Researcher: What surface does this 81-residue minibinder cover on its target, an AMP-binding enzyme from Kibdelosporangium philippinense?

Target sequence: MVHLGRVDNQIKIRGYRVELGEIEAAIRKHPAVADVVVVASPRTGDTELVALYTGEPVTTGELTRLLREHLPIYMVPHRYQHQDSFPLNVNGKFDRLALSRQA

Starting binder: PSVAERIDAINYLVHREKNAMYSANKKERRKIKKRLLRYKRRFERILRKVDPGSVYAQNLRDLIEFTEDVLRFLDYLRRLQ

In silico complex, binder last:
């Protein structure tokens, strides 16, 4: 039986396989957060994780503390960006490419 | 820049060090530690200037704790060398 294709929300950071959905699930535990998409933004020599979320704004420190309760240090995003809504692609799903370009 | 922007800029630098320390040699890790301590002091200076009960103070205390967490992990990595 054919498995699903490659999962685009997996990346490798310093030899660790990082599932972006795990980070998203952890952030979604915060009661002020409605939707969340985590993107990886390649920069010179580094991979940066950015969490884009909707709902009510939450401080970077509060989200960081929440994530460190559940996740290893290398999975904690560099930045958190609050926004009112996410763009959708032609299939009605969150447009991860558009969100990645935003980040 | 606003206080929030200053806080986030320093936190960005902490994360740059967090990523760099994995592949850094002993000499580079010593320099990383010095910079992380400087970033922690920058957070502490802002914390002294803001209202202790404010959202900024809470944000800073959480980020100082994270920076200390990064420092502890760096010390762990240095011992493995």
């Amino acid at each position: 039986m054919v498995h699903l294709g490659r999962v685009d929300n997996q990346i490798k950071i310093r030899g660790y396989r990082v599932e972006l959905g795990e980070i998203e699930a952890a952030i979604r535990k915060h009661p002020a957060v409605a939707d969340v998409v985590v993107v990886a933004s390649p920069r010179t020599g580094d991979t940066e994780l950015v969490a884009l979320y909707t709902g009510e704004p939450v401080t970077t420190g509060e989200l960081t503390r929440l994530l460190r309760e559940h996740l290893p240090i290398y999975m904690v995003p560099h930045r958190y960006q609050h926004q009112d809504s996410f763009p959708l692609n032609v299939n009605g799903k969150f447009d991860r490419l558009a969100l990645s370009r935003q980040a | 820049p606003s206080v929030a922007e200053r806080i986030d800029a320093i936190n960005y630098l902490v994360h740059r060090e967090k990523n760099a320390m994995y592949s850094a040699n002993k000499k580079e890790r010593r320099k990383i530690k010095k910079r992380l301590l400087r970033y922690k002091r920058r957070f502490e200076r802002i914390l002294r200037k803001v209202d202790p009960g404010s959202v900024y103070a809470q944000n800073l205390r959480d980020l100082i704790e994270f920076t200390e967490d990064v420092l502890r992990f760096l010390d762990y990595l240095r011992r493995l060398q």

Modeller: The binder's first helix and following loop lie across the target's Arg14, Glu48 and His78. Its third helix runs from target Thr59 and Gly61, past Arg65 and Arg68, to hydrophobic Ile73 and Val76. All structures and outcomes here are computed, not measured. Each candidate is compared with the template, the best design so far.

Researcher: What is the verdict on the binder mutations asparagine 11 to histidine and phenylalanine 66 to tyrosine?

Modeller: Very unfavourable; predicted binding falls sharply. Binder Asn11 only grazes the target, whereas Phe66 nestles against target Thr64, Arg68, Ile73 and Val76. A hydroxyl may suit that patch poorly, but the candidate has no reliable placement, and the mutations cannot be separated.

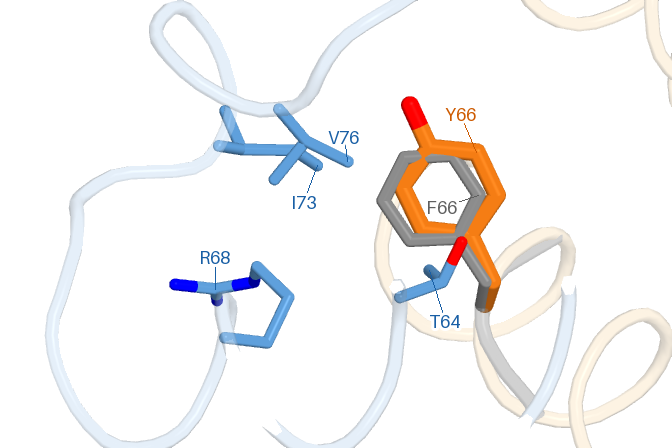
Phenylalanine 66 to tyrosine, overlaid on the template's pose near target Thr64, Arg68, Ile73 and Val76, with the old side chain gray, the new orange and the target blue. Throughout, dashed lines are the polar contacts of just the one model drawn; a bond that most other predictions lack is treated as absent in the text.

Researcher: What is the effect of aspartate 62 to proline?

Modeller: Strongly negative for predicted binding. Binder Asp62 rests on target Gly61 and forms a salt bridge with Arg65. With proline, no convincing complex emerges. Lacking a backbone amide hydrogen, it probably disrupts the third helix.

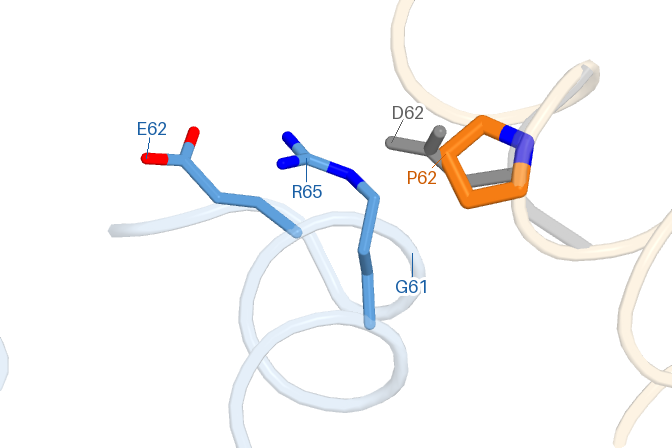
Aspartate 62 to proline, overlaid on the template's pose near target Gly61, Glu62 and Arg65.

Researcher: Would you keep or drop arginine 16 to lysine, aspartate 62 to serine and phenylalanine 66 to asparagine?

Modeller: Drop them; predicted binding suffers badly, and the pose is uncertain. Binder Arg16 only brushes target Glu48. Serine removes the charge facing target Arg65, and asparagine replaces a well-packed ring with a small polar group, a plausible but unproven cause.

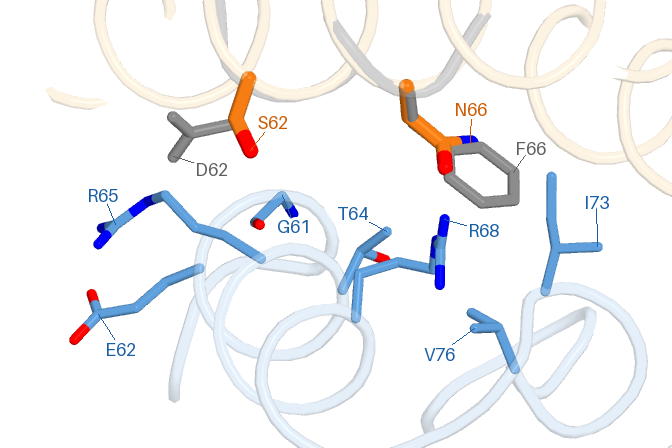
Phenylalanine 66 to asparagine and aspartate 62 to serine, overlaid on the template's pose near target Gly61, Arg65, Arg68 and Ile73.

Researcher: Is binding preserved, improved or reduced by tyrosine 12 to leucine and aspartate 69 to glutamate?

Modeller: Improved, in the prediction, so this becomes the template. Binder Tyr12 hydrogen-bonds to target Glu48; leucine instead leans on His78, and binder Arg16 gains a salt bridge to Glu48. Perhaps the smaller side chain makes room for that pairing. Binder Glu69 retains the salt bridge to target Arg68 and may also contribute.

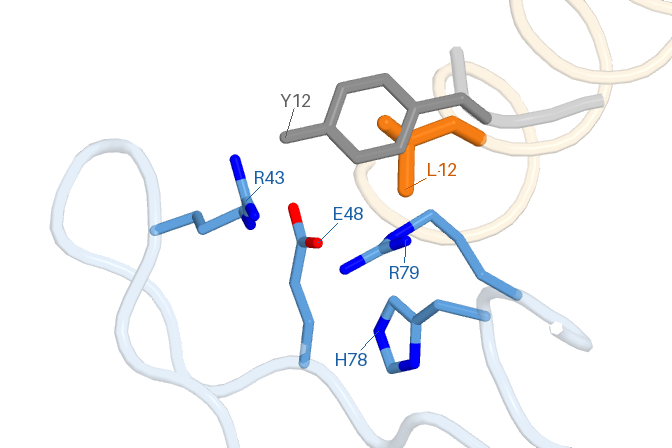
Tyrosine 12 to leucine, near target Arg43, Glu48, His78 and Arg79.

Researcher: Does binding go down with lysine 49 to arginine?

Modeller: No, it is predicted to stay about level, and the template stands. Neither side chain, on the binder's second helix, makes lasting contact with the target.

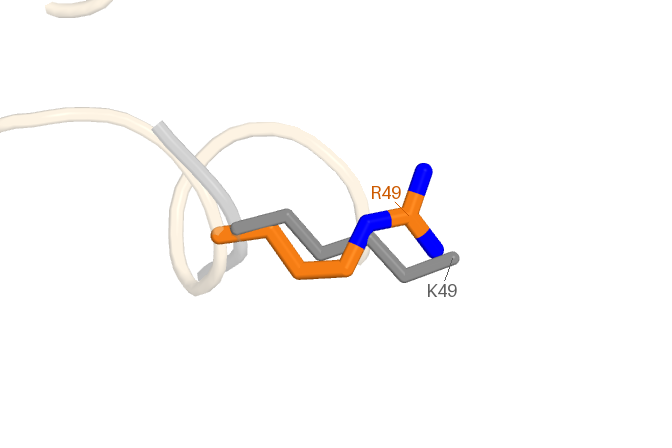
Lysine 49 to arginine, with no target residue close enough to draw.

Researcher: How do you judge valine 55 to alanine with phenylalanine 66 to tyrosine?

Modeller: Very unfavourable; expected binding drops steeply. Alanine loses valine's faint touch on target Thr59, while tyrosine keeps phenylalanine's neighbours. Binder Lys18 gains a hydrogen bond to the backbone of target Val76, but binder Leu12 leaves target His78 and binder Asn19 loses its backbone bond to target Arg14. Both candidates containing Tyr66 fare badly, though neither isolates it.

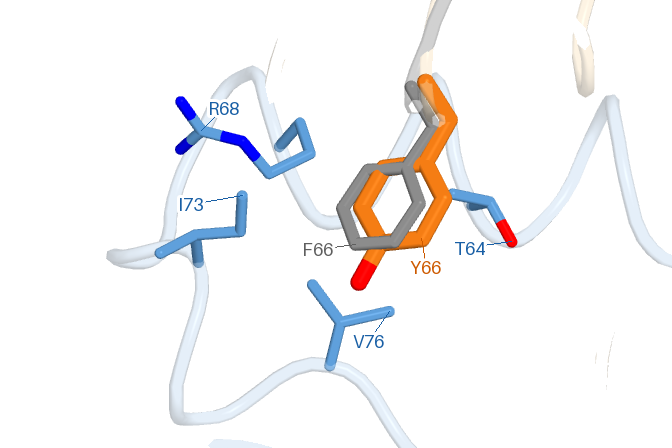
Phenylalanine 66 to tyrosine, near target Thr64, Arg68, Ile73 and Val76.

Researcher: What is the effect of leucine 12 to aspartate, asparagine 19 to alanine and aspartate 62 to phenylalanine?

Modeller: Negative; predicted binding weakens. Binder Asp12 adds hydrogen bonds to target His78, but Ala19 gives up those to target Arg14 and His78, resting on Asp46 instead. Binder Phe62 touches target Arg65 without a salt bridge, and binder Tyr22 leaves target Tyr16. The new contacts apparently fail to compensate.

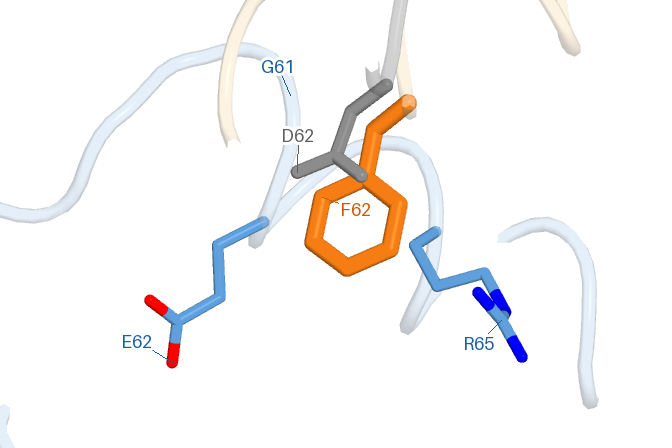
Aspartate 62 to phenylalanine, near target Gly61, Glu62 and Arg65.

Researcher: Keep or drop arginine 29 to leucine?

Modeller: Drop it; predicted binding is far poorer, with no dependable pose. Binder Arg29, on the second helix, has no persistent target contact, so the contacts do not explain this.

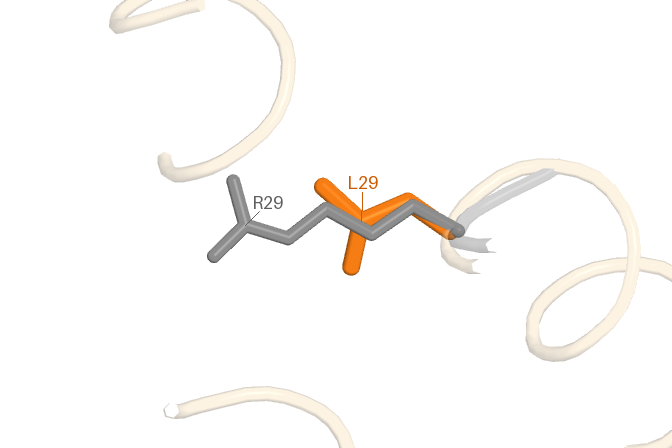
Arginine 29 to leucine, overlaid on the template's pose, with no target residue close enough to draw.

Researcher: Does alanine 20 to isoleucine preserve, improve or reduce binding?

Modeller: It greatly reduces predicted binding, leaving the placement unresolved. Binder Ala20 skims target Arg14 from the end of the first helix. A bulky, branched side chain may crowd that spot or strain the helix.

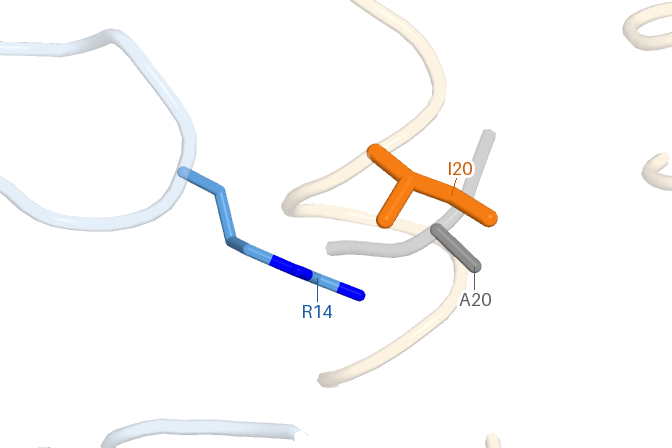
Alanine 20 to isoleucine, near target Arg14.

Researcher: Does binding fall with aspartate 8 to glutamate and phenylalanine 66 to tryptophan?

Modeller: Yes, predicted binding falls a long way. Binder Glu8 keeps the hydrogen bond to target Thr60, Trp66 touches the same residues as phenylalanine, and Glu69 adds packing against target Arg68. The contacts offer no explanation, though the larger ring might fit less well.

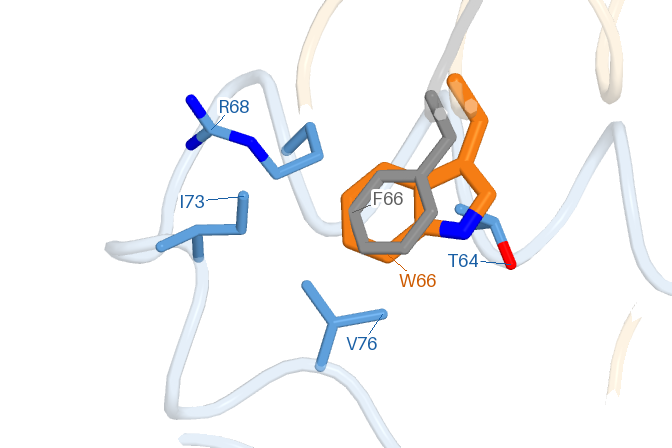
Phenylalanine 66 to tryptophan, near target Thr64, Arg68, Ile73 and Val76.

Researcher: Your verdict on arginine 16 to methionine, tyrosine 22 to threonine and leucine 63 to methionine?

Modeller: Very unfavourable for predicted binding, and no trustworthy pose remains. In the template, binder Arg16 bonds to target Thr44 and Glu48, Tyr22 lies against target Tyr16, and Leu63 covers target Thr60 and Gly61. Losing the charge, the ring or leucine's shape could each matter.

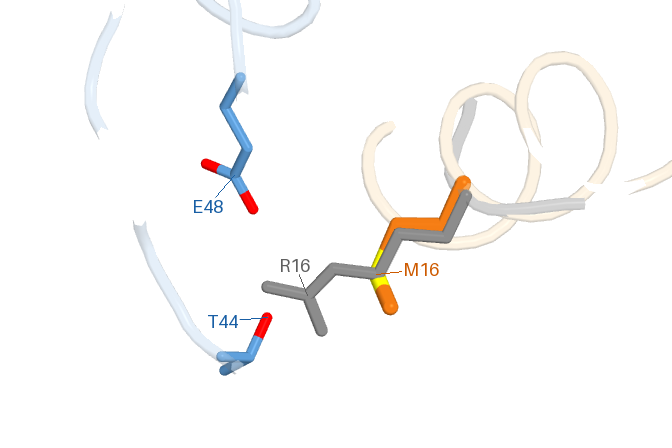
Arginine 16 to methionine, overlaid on the template's pose near target Thr44 and Glu48.

Researcher: What is the effect of asparagine 19 to aspartate?

Modeller: Positive, as predicted, making this the template. Binder Asp19 keeps asparagine's backbone hydrogen bond to target Arg14 and its bond to His78, though packing on Arg14 lapses. No new contact appears, but a similarly sized, negative side chain plausibly suits the nearby arginine.

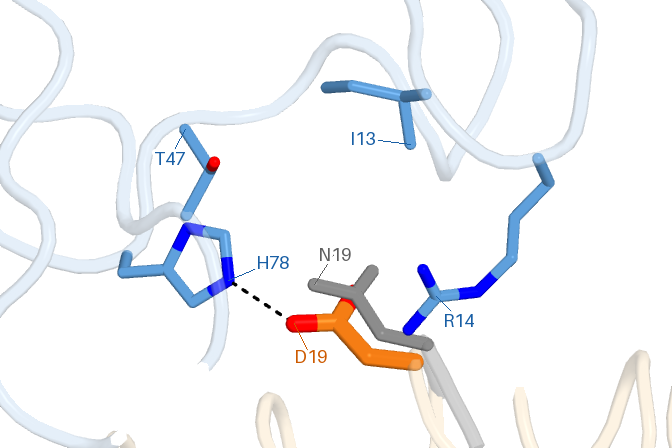
Asparagine 19 to aspartate, near target Ile13, Arg14, Thr47 and His78.

Researcher: Would you keep aspartate 19 to phenylalanine, tyrosine 22 to aspartate and phenylalanine 73 to valine, or drop them?

Modeller: Drop them; expected binding suffers severely, and the binder finds no clear placement. Its Phe19 cannot make aspartate's side-chain hydrogen bond, its Asp22 removes a ring lying against target Arg14, and its Val73 shrinks a residue just reaching target Ile73. Their separate effects are unknown.

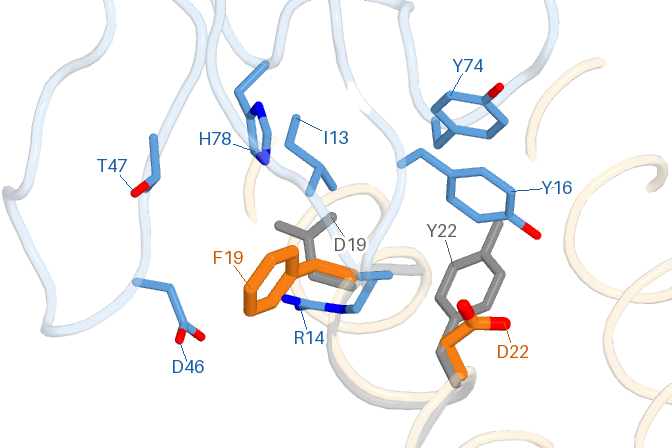
Aspartate 19 to phenylalanine and tyrosine 22 to aspartate, overlaid on the template's pose near target Arg14, Tyr16 and His78.

Researcher: Is binding preserved, improved or reduced after valine 55 to asparagine and asparagine 59 to threonine?

Modeller: Much reduced, by prediction. Binder Asn59 sits against target Thr59 and hydrogen-bonds to the Gly61 backbone; threonine hardly reaches either, and binder Asn55 makes no stable contact. The bonds from binder Asp8 to target Thr60 and binder Arg16 to target Glu48 also vanish, suggesting a wider shift.

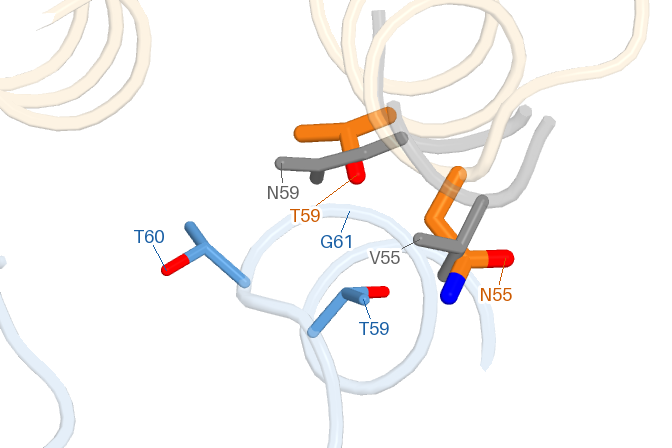
Asparagine 59 to threonine and valine 55 to asparagine, near target Thr59, Thr60 and Gly61.

Researcher: Does binding go down with aspartate 8 to glutamate, lysine 18 to isoleucine and glutamate 65 to phenylalanine?

Modeller: No, predicted binding goes up, and this becomes the template. Binder Glu8 adds packing to its bond with target Thr60. Ile18 touches target Arg14 as well as Ile73, and removes a positive charge near that arginine. Binder Phe65 lies against target Arg65, where glutamate had no lasting contact. Binder His15 also gains a bond to target Arg14, and binder Asp19 packs against target His78. No mutation earns the credit alone.

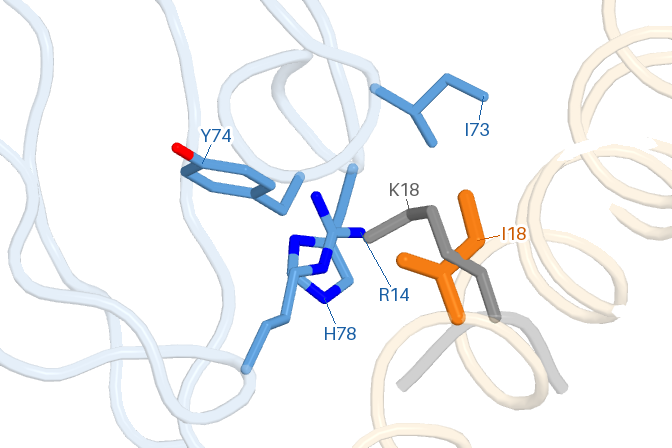
Lysine 18 to isoleucine, near target Arg14, Ile73, Tyr74 and His78.

Researcher: What verdict would you give aspartate 62 to alanine?

Modeller: Neutral; predicted binding is roughly flat, so the template stays. Alanine still touches target Gly61 but loses Arg65, and binder His15 stops packing against target Arg14. The salt bridge seems dispensable here, which supports helix disruption as proline's problem.

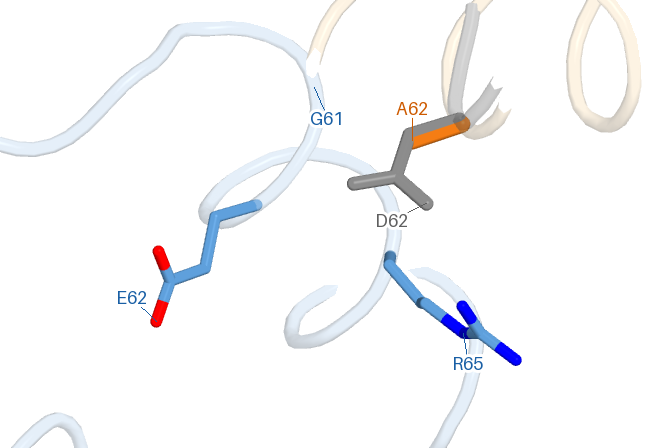
Aspartate 62 to alanine, near target Gly61, Glu62 and Arg65.

Researcher: Which design is best overall?

Modeller: The one carrying Glu8, Leu12, Ile18, Asp19, Phe65 and Glu69. Its interface is confidently modelled, and its predicted binding is far better than the starting design's.

Final binder: PSVAERIEAINLLVHREIDAMYSANKKERRKIKKRLLRYKRRFERILRKVDPGSVYAQNLRDLIFFTEEVLRFLDYLRRLQ

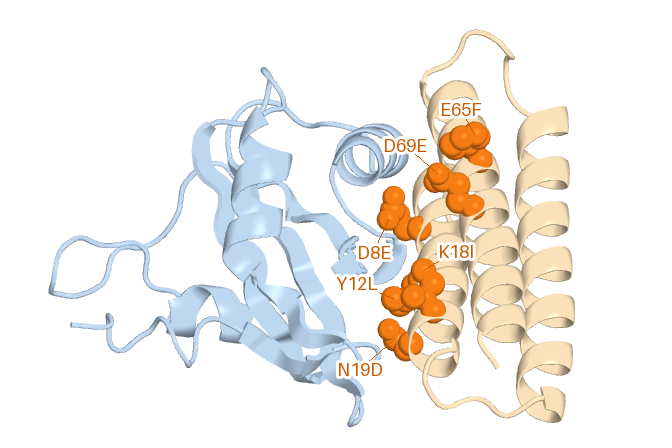
The final complex, with the target pale blue, the binder pale orange and side chains that differ from the start as orange spheres.

Researcher: What does this target want from a binder?

Modeller: Along the binder's first helix, the predictions favour Asp19, which ends up salt-bridged to target Arg14, and a small residue at 20. Binder His15 and Leu12 cover target His78, Arg16 pairs with target Glu48, and Ile18 and the loop's Tyr22 flank target Arg14.

Along the third helix, they favour binder Asn59 and Leu63 at target Gly61, Phe65 on target Arg65, an acid at 69 for target Arg68, and Phe66, Val70 and Phe73 around target Ile73. Much of this rests on contacts or combined mutations.

They argue against proline at binder position 62, although alanine is tolerated, against isoleucine at 20 and leucine at 29, and against replacing Phe66, since every candidate that does so fares far worse.